Fitting a Nanobody to the Strands and Loops of a PqqD Family Protein

A surface of strands and loops poses a twofold chemical problem: a binder must cover its nonpolar side chains while supplying partners for polar groups that lose their water. Here that surface belonged to a bacterial PqqD family protein, and the binder was a nanobody. All structures and outcomes below were computed, and none has been tested by experiment.

Target sequence: MNKSKKSFKIADEVVVSKINDESVLLNLNTGIYFQVNDLGSFIISELSEFISLNSLQNKIMKNFDVTASECESDLLKFIEALEEKNLLHFQ

Starting nanobody: QVQLQESGGGLVQAGGSLRLSCAASAAISSFLIVGWYRQAPGKERAAAAAASSDGRTGAADSVKGRFTISRDNAKNTVYLQMNSLKPEDTAVYYCAALERGSRDFPYWGQGTQVTVSS

The predicted pose of the binder on its target:
Amino acid sequence: MNKSKKSFKIADEVVVSKINDESVLLNLNTGIYFQVNDLGSFIISELSEFISLNSLQNKIMKNFDVTASECESDLLKFIEALEEKNLLHFQ
Amino acid sequence: QVQLQESGGGLVQAGGSLRLSCAASAAISSFLIVGWYRQAPGKERAAAAAASSDGRTGAADSVKGRFTISRDNAKNTVYLQMNSLKPEDTAVYYCAALERGSRDFPYWGQGTQVTVSS
């Protein structure tokens, strides 16, 4: 519940490279990188500015054929993975 | 096999500027990410700045606003412009690259020494 009220974006120290439909993220402070598929790349493109979880979910459902429950579950897992890798900044 | 060769290091006074070059043996357009890492005496190697294949750049907090990475595809060269240098910037600087589609990351240069005197 409270997670859906927070806004987040890609952390300032993270460099994003997008080639075709994929992306690579590099945290310059840790040297760790993370590669994402086309859905992940779409999500990353929406994280260039602060966005709420709810707004991000709505954008995903507009652009991909997923149910609300699948999208919510997969999005939460993806956001948690980005957080674990220190790739997000919260507001 | 990609080879990276750094140059442009040296001794510089605090507050001064230096530009490092990294020549690549393959087209730098094939890299997803190129970057500069540094290793100060007694410390682990850490990222300083990086650039994506589409021209976006970033820098570590410790050098943000002072260091700028750039690419010259025609010369197959990556640059690091270092301004307002501090003694803390003393390190061996390494060029590194992640090639598109590769799992063997990164290719590394042999390094160039930068020494900033107070």

Residues are numbered sequentially along each chain, not by an antibody convention. Every change was made in the nanobody and compared with the reference, the best design up to that step.

Step 1. S52D, S53R, D54S and R56Y altered CDR2. Ser52 had rested against the target's Ser17, Ser53 had hydrogen-bonded to it, and Arg56 had bonded to the backbone of target Val16. Asp54 had no stable partner. The set was predicted to be harmful, and the starting design remained the reference. No reliable binding mode emerged. Disturbed hydrogen bonds may have been responsible, but no single change could be blamed.

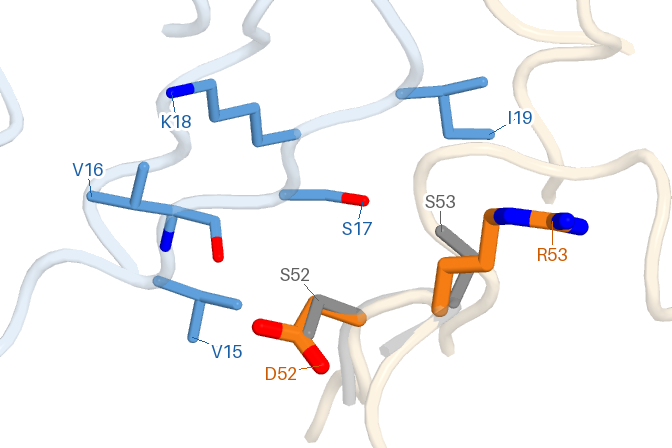
S52D and S53R near target Val15 to Ile19, with old side chains in gray, new ones in orange and target residues in blue. Here and below, any dashes link polar atoms that lie close in one sampled model; only those that persist from model to model count as bonds in the text.

Step 2. S52T added a methyl group to the serine lying against target Ser17. It was predicted to be harmless but no improvement, so the reference stood. Threonine made the same contact, suggesting room for a slightly larger side chain.

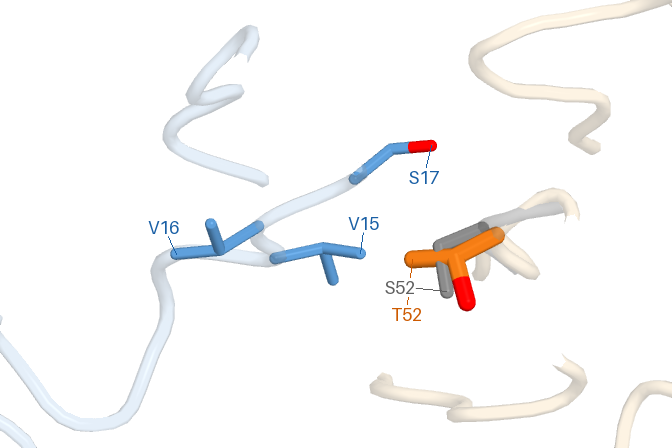
S52T beside target Val15, Val16 and Ser17.

Step 3. R56T shortened the residue that bonded to the target's Val16 backbone. The change was predicted to be tolerated, without displacing the reference. Thr56 only grazed target Val15 and Val16, but the binder's Ser52 now bonded to the Val16 backbone, perhaps compensating.

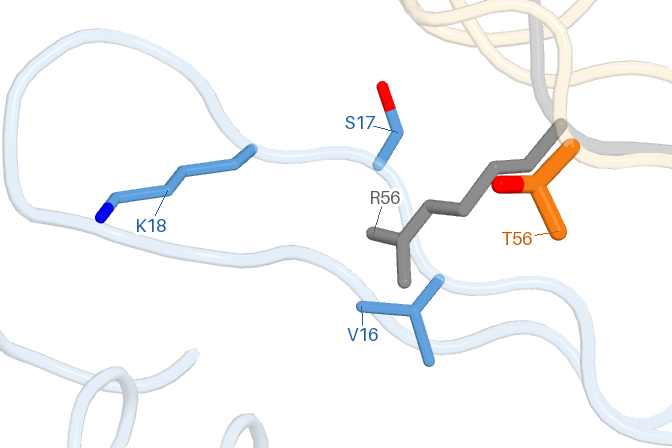
R56T near target Val16, Ser17 and Lys18.

Step 4. S52Y and R100T replaced the serine against target Ser17 and the CDR3 arginine against target Ile19. The pair was expected to hurt and was dropped. The complex could not be modelled with confidence. Tyrosine may have crowded the strand, or threonine may have been too short to cover Ile19.

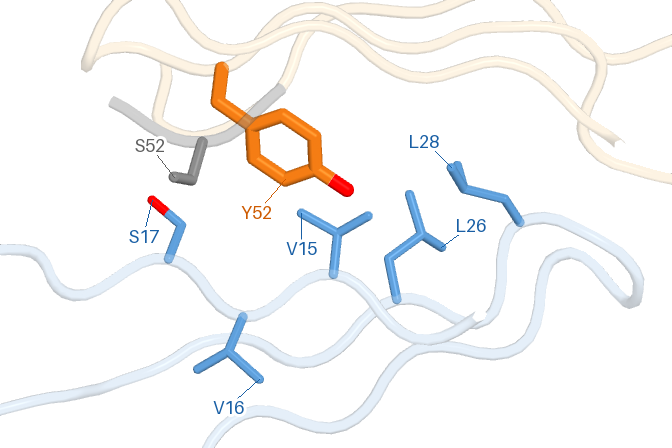
S52Y with target Val15 to Ser17, Leu26 and Leu28.

Step 5. I33R and A50V involved CDR1's Ile33, which lay on target Val24 and Leu26, and CDR2's Ala50, which brushed target Val15, Leu26 and Leu28. The variant was inferior by the score and was set aside. Its placement was uncertain. Burying a charge among nonpolar residues is generally costly, although valine's extra bulk could also have mattered.

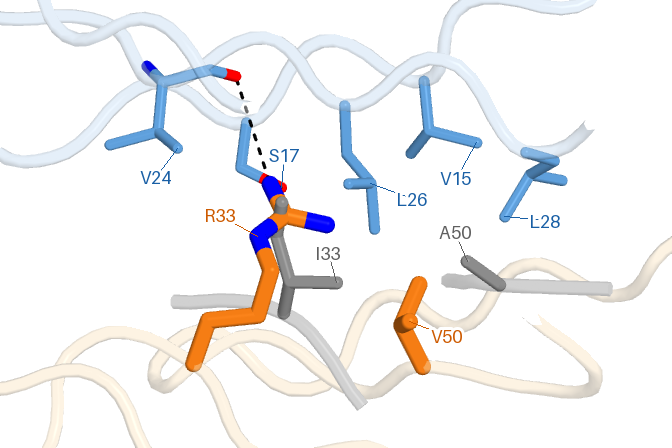
I33R and A50V facing target Val15, Ser17, Val24, Leu26 and Leu28.

Step 6. G58I and F105K changed two lightly engaged residues: Gly58 skirted target Val15 and Leu28, and Phe105 skimmed target Tyr33. The combination was computed to be unfavorable and was not kept. No dependable orientation was found. Isoleucine may have overfilled the space beside glycine, or lysine may have suited its aromatic neighbour poorly.

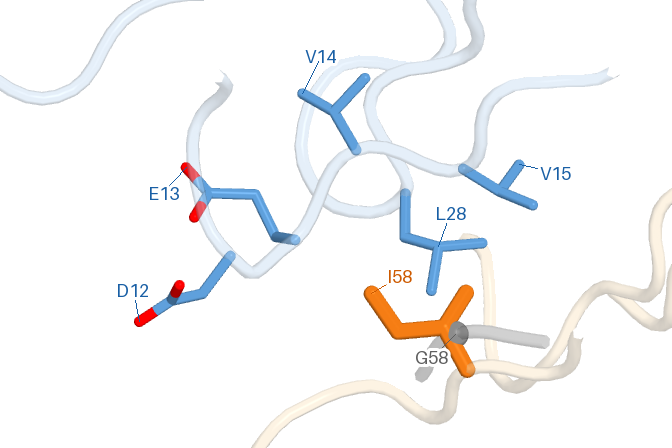
G58I beside target Asp12 to Val15 and Leu28.

Step 7. L32I, I33V, S52R and R100V came together. Leu32 had a backbone hydrogen bond to target Ser17 and, like Arg100, touched target Ile19. Ile33 covered target Val24 and Leu26, while Ser52 met Ser17. The group was predicted to be damaging, leaving the reference in place. Without a credible complex the cause stayed open, though arginine at 52 was the greatest increase in size.

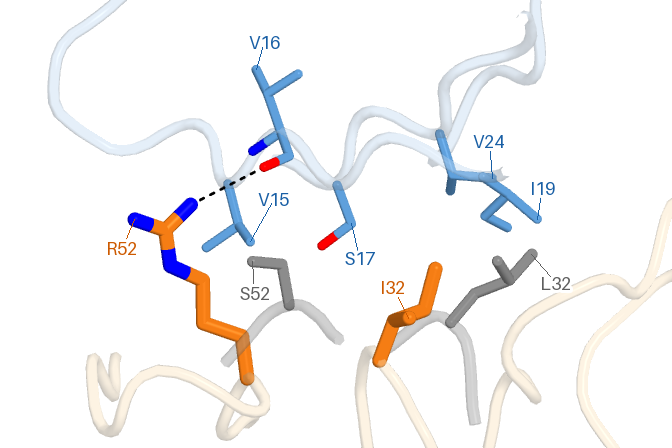
L32I and S52R near target Val15 to Ser17, Ile19 and Val24.

Step 8. D54Y and G58D replaced an aspartate with no lasting contact and the glycine near target Val15 and Leu28. These changes were expected to hurt and were discarded. The binder had no well-defined position. Asp58 might have met both nonpolar side chains and the nearby acids of target Asp12 and Glu13, but its effect was not isolated.

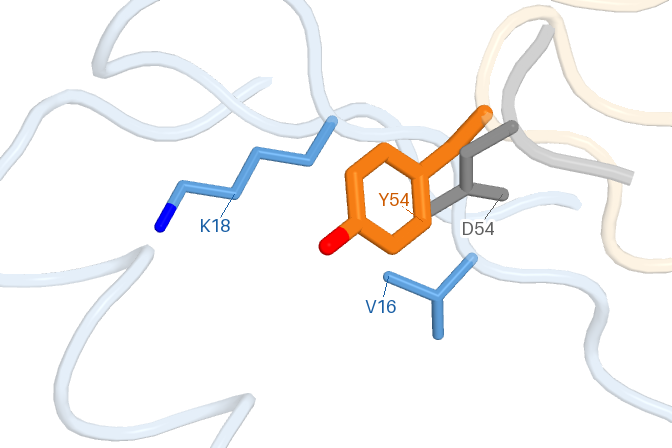
D54Y near target Val16 and Lys18.

Step 9. S52P put a ring in place of the serine against target Ser17. It was predicted to be helpful, and the variant became the reference. Pro52 reached target Val15 and Val16 as well as Ser17. The compact ring probably covered more of the strand and may have stiffened CDR2.

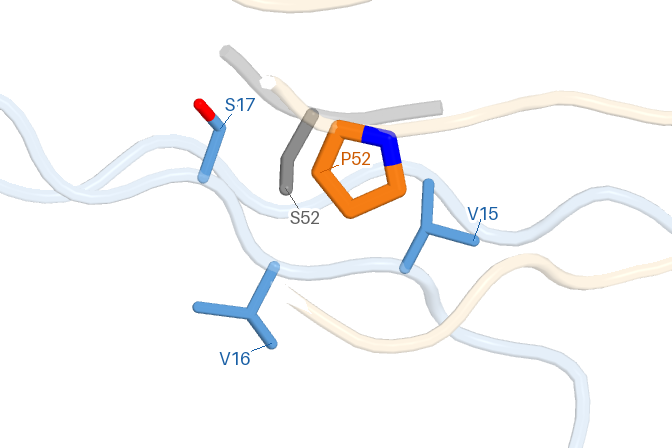
S52P against target Val15, Val16 and Ser17.

Step 10. L32P, A51I, G58A and L98M spanned all three CDRs. Leu32 had engaged target Ser17 and Ile19, Ala51 had no regular contact, Gly58 grazed target Val15 and Leu28, and Leu98 lay on target Tyr33. The variant was far superior by the score, and all four changes were carried forward. Pro32 and Met98 preserved the old contacts, and Ile51 still had none, but Ala58 settled against target Glu13, Val14, Val15 and Leu28. The binder's Ile33 gained target Val15 and Ser17, and Asp54 paired backbones with target Lys18, while Ser53 lost a hydrogen bond to Ser17. Alanine's methyl group plausibly filled a gap, though the credit belonged to the set.

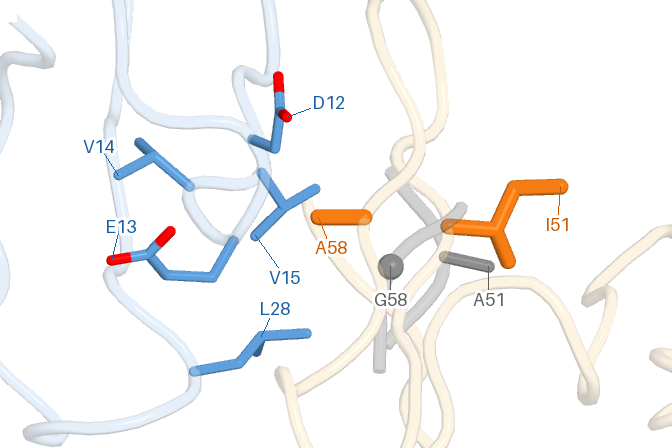
G58A and A51I with target Asp12 to Val15 and Leu28.

Step 11. P52F and T57D replaced the proline on target Val15 to Ser17 and a threonine just touching target Val14 and Val15. They were predicted to be severely damaging and were rejected. No trustworthy complex resulted. Phenylalanine may have been too large, or the new charge poorly placed beside the valines.

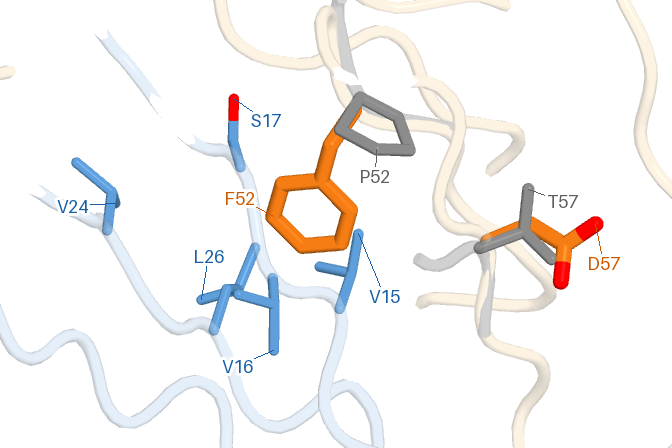
P52F and T57D laid onto the earlier design's pose, with target Val15 to Ser17, Val24 and Leu26.

Step 12. F105I replaced the aromatic ring that, in the current reference, rested on target Leu26. It was computed to be strongly unfavorable, so phenylalanine stayed. Ile105 made no consistent contact. Elsewhere, Pro52, Asp54 and Arg56 lost contacts with target Val16, Lys18 and Ile10, respectively, although Pro32 gained target Val24 and Ser53 regained its Ser17 bond. Nonpolar character alone seemed insufficient, and the ring's reach probably mattered.

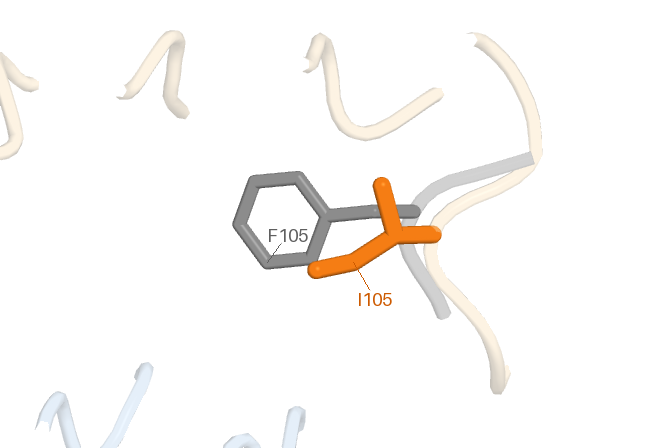
F105I with the old binder laid onto the new pose, where no target residue is close enough to be drawn.

Step 13. P32F, I33A, S53G and A58G were combined. Pro32 had engaged target Ser17 and Ile19, and Ile33 covered target Val15, Ser17 and Leu26. Ser53 brushed target Ser17 and Lys18, while Ala58 lay on target Glu13 to Val15 and Leu28. The result was far inferior by the score and was abandoned. Phe32 kept the backbone bond but traded Ile19 for Ser17 and Val24 packing. Ala33 and Gly53 lost touch with the target, Gly58 merely skimmed it, and the binder's Asp61 lost its bonds to target Asn29. New links to target Asp12, including a salt bridge from Arg56, apparently could not offset these losses.

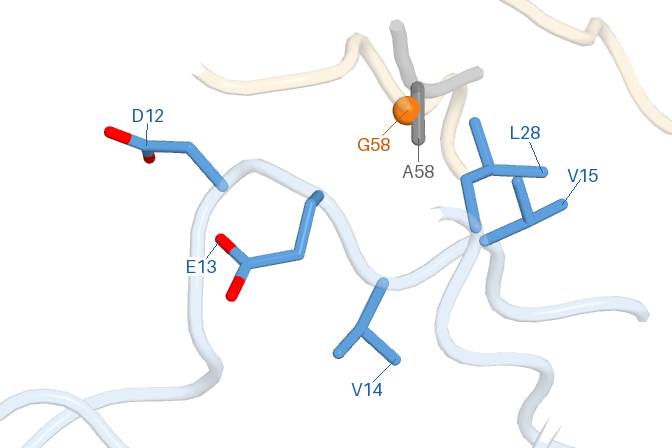
A58G beside target Asp12 to Val15 and Leu28.

Step 14. A58V enlarged the alanine against target Glu13 to Val15 and Leu28. It was predicted to be harmful, and alanine was retained. Val58 kept these contacts except Val14. Arg56 gained a bond to the target's Asp12 backbone but lost target Ile10 and its backbone pairing with Val16, and Asp54 lost its pairing with target Lys18. The branched side chain probably nudged CDR2 out of position.

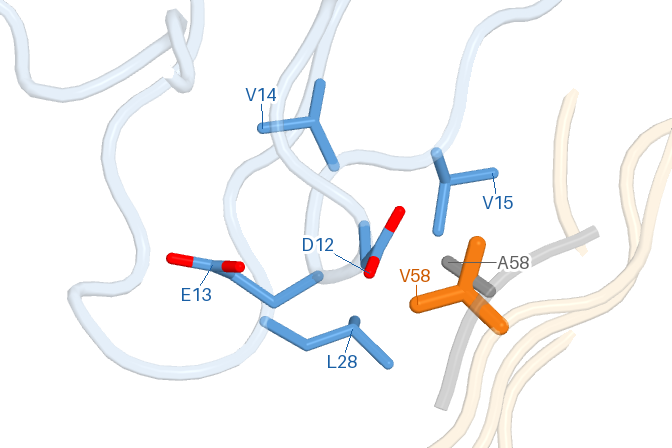
A58V against target Asp12 to Val15 and Leu28.

Step 15. D104P and P106D exchanged two CDR3 residues, neither with a steady target contact. The exchange was predicted to be advantageous and gave the new reference. Pro104 lay against target Tyr33, while Asp106 remained unengaged. Met98 gained target Val24 and Arg56 engaged target Asp12, although Ile33, Pro52 and Asp54 lost contacts with target Leu26, Val16 and Lys18, respectively. Proline packs well on aromatic rings, a plausible explanation, but neither change was tested alone.

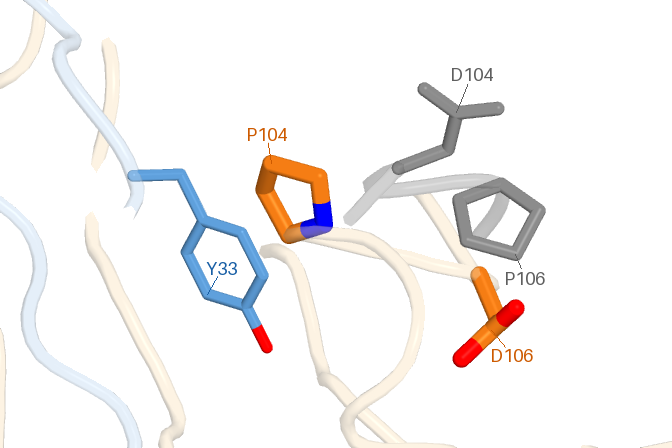
D104P and P106D with target Tyr33.

Step 16. P32S and P52F replaced the proline engaging target Ser17 and Ile19 and the one on target Val15 and Ser17. The pair was expected to hurt greatly and was not adopted. No convincing binding mode remained. Lost loop rigidity or crowding at 52 could have been responsible.

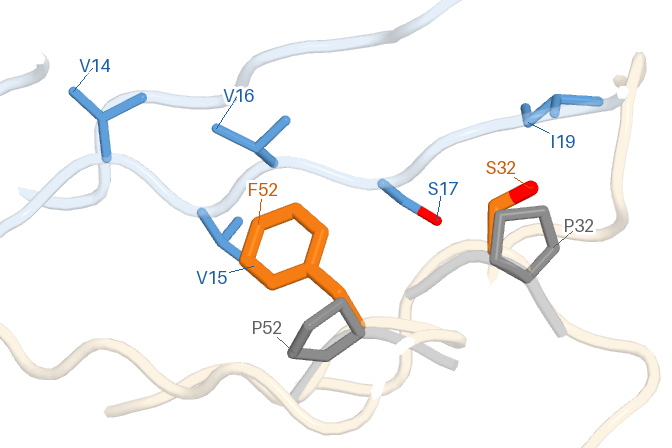
P52F and P32S laid onto the earlier design's pose, with target Val14 to Ser17 and Ile19.

The best design came from step 15 and carried L32P, A51I, S52P, G58A, L98M, D104P and P106D. It was far superior to the start by the score, and its interface was predicted with confidence.

Final nanobody: QVQLQESGGGLVQAGGSLRLSCAASAAISSFPIVGWYRQAPGKERAAAAAIPSDGRTAAADSVKGRFTISRDNAKNTVYLQMNSLKPEDTAVYYCAAMERGSRPFDYWGQGTQVTVSS

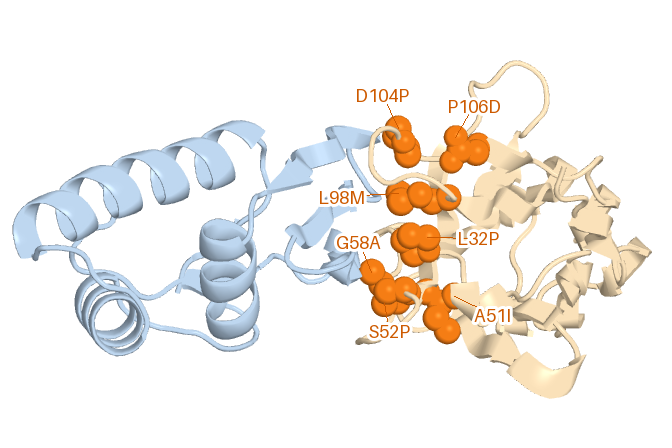
The final complex, with the target in pale blue, the binder in pale orange and side chains that differ from the start as orange spheres.

For this target, the predictions favored close nonpolar coverage of the strands. The binder's Ile33, Ala50, Pro52 and Ala58 surrounded target Val15, and Ala47, Ala50 and Ala60 covered target Leu28. Pro32 met target Ile19, Met98 and Pro104 lay on target Tyr33, and Phe105 reached target Leu26. Single changes gave the firmest support: proline over serine at 52, alanine over valine at 58, and phenylalanine over isoleucine at 105.

Polar contacts completed the modelled interface. The backbone of Pro32 bonded to target Ser17, and that of Gly101 to target Tyr33 and Gln35. Arg56 bonded to the target backbone at Ala11, Asp12 and Val14, although threonine had been tolerated at 56 in the starting design. In the framework, Lys64 formed a salt bridge with target Asp12, and Asp61 bonded to target Asn29 despite lying near the like charge of Glu13.

The predictions argued against enlarging position 58 beyond alanine or giving up the ring at 105. More tentatively, since these were tried only in combinations, they disfavored bulky or charged residues at 52, an acid at 58, and a smaller or charged residue at 33.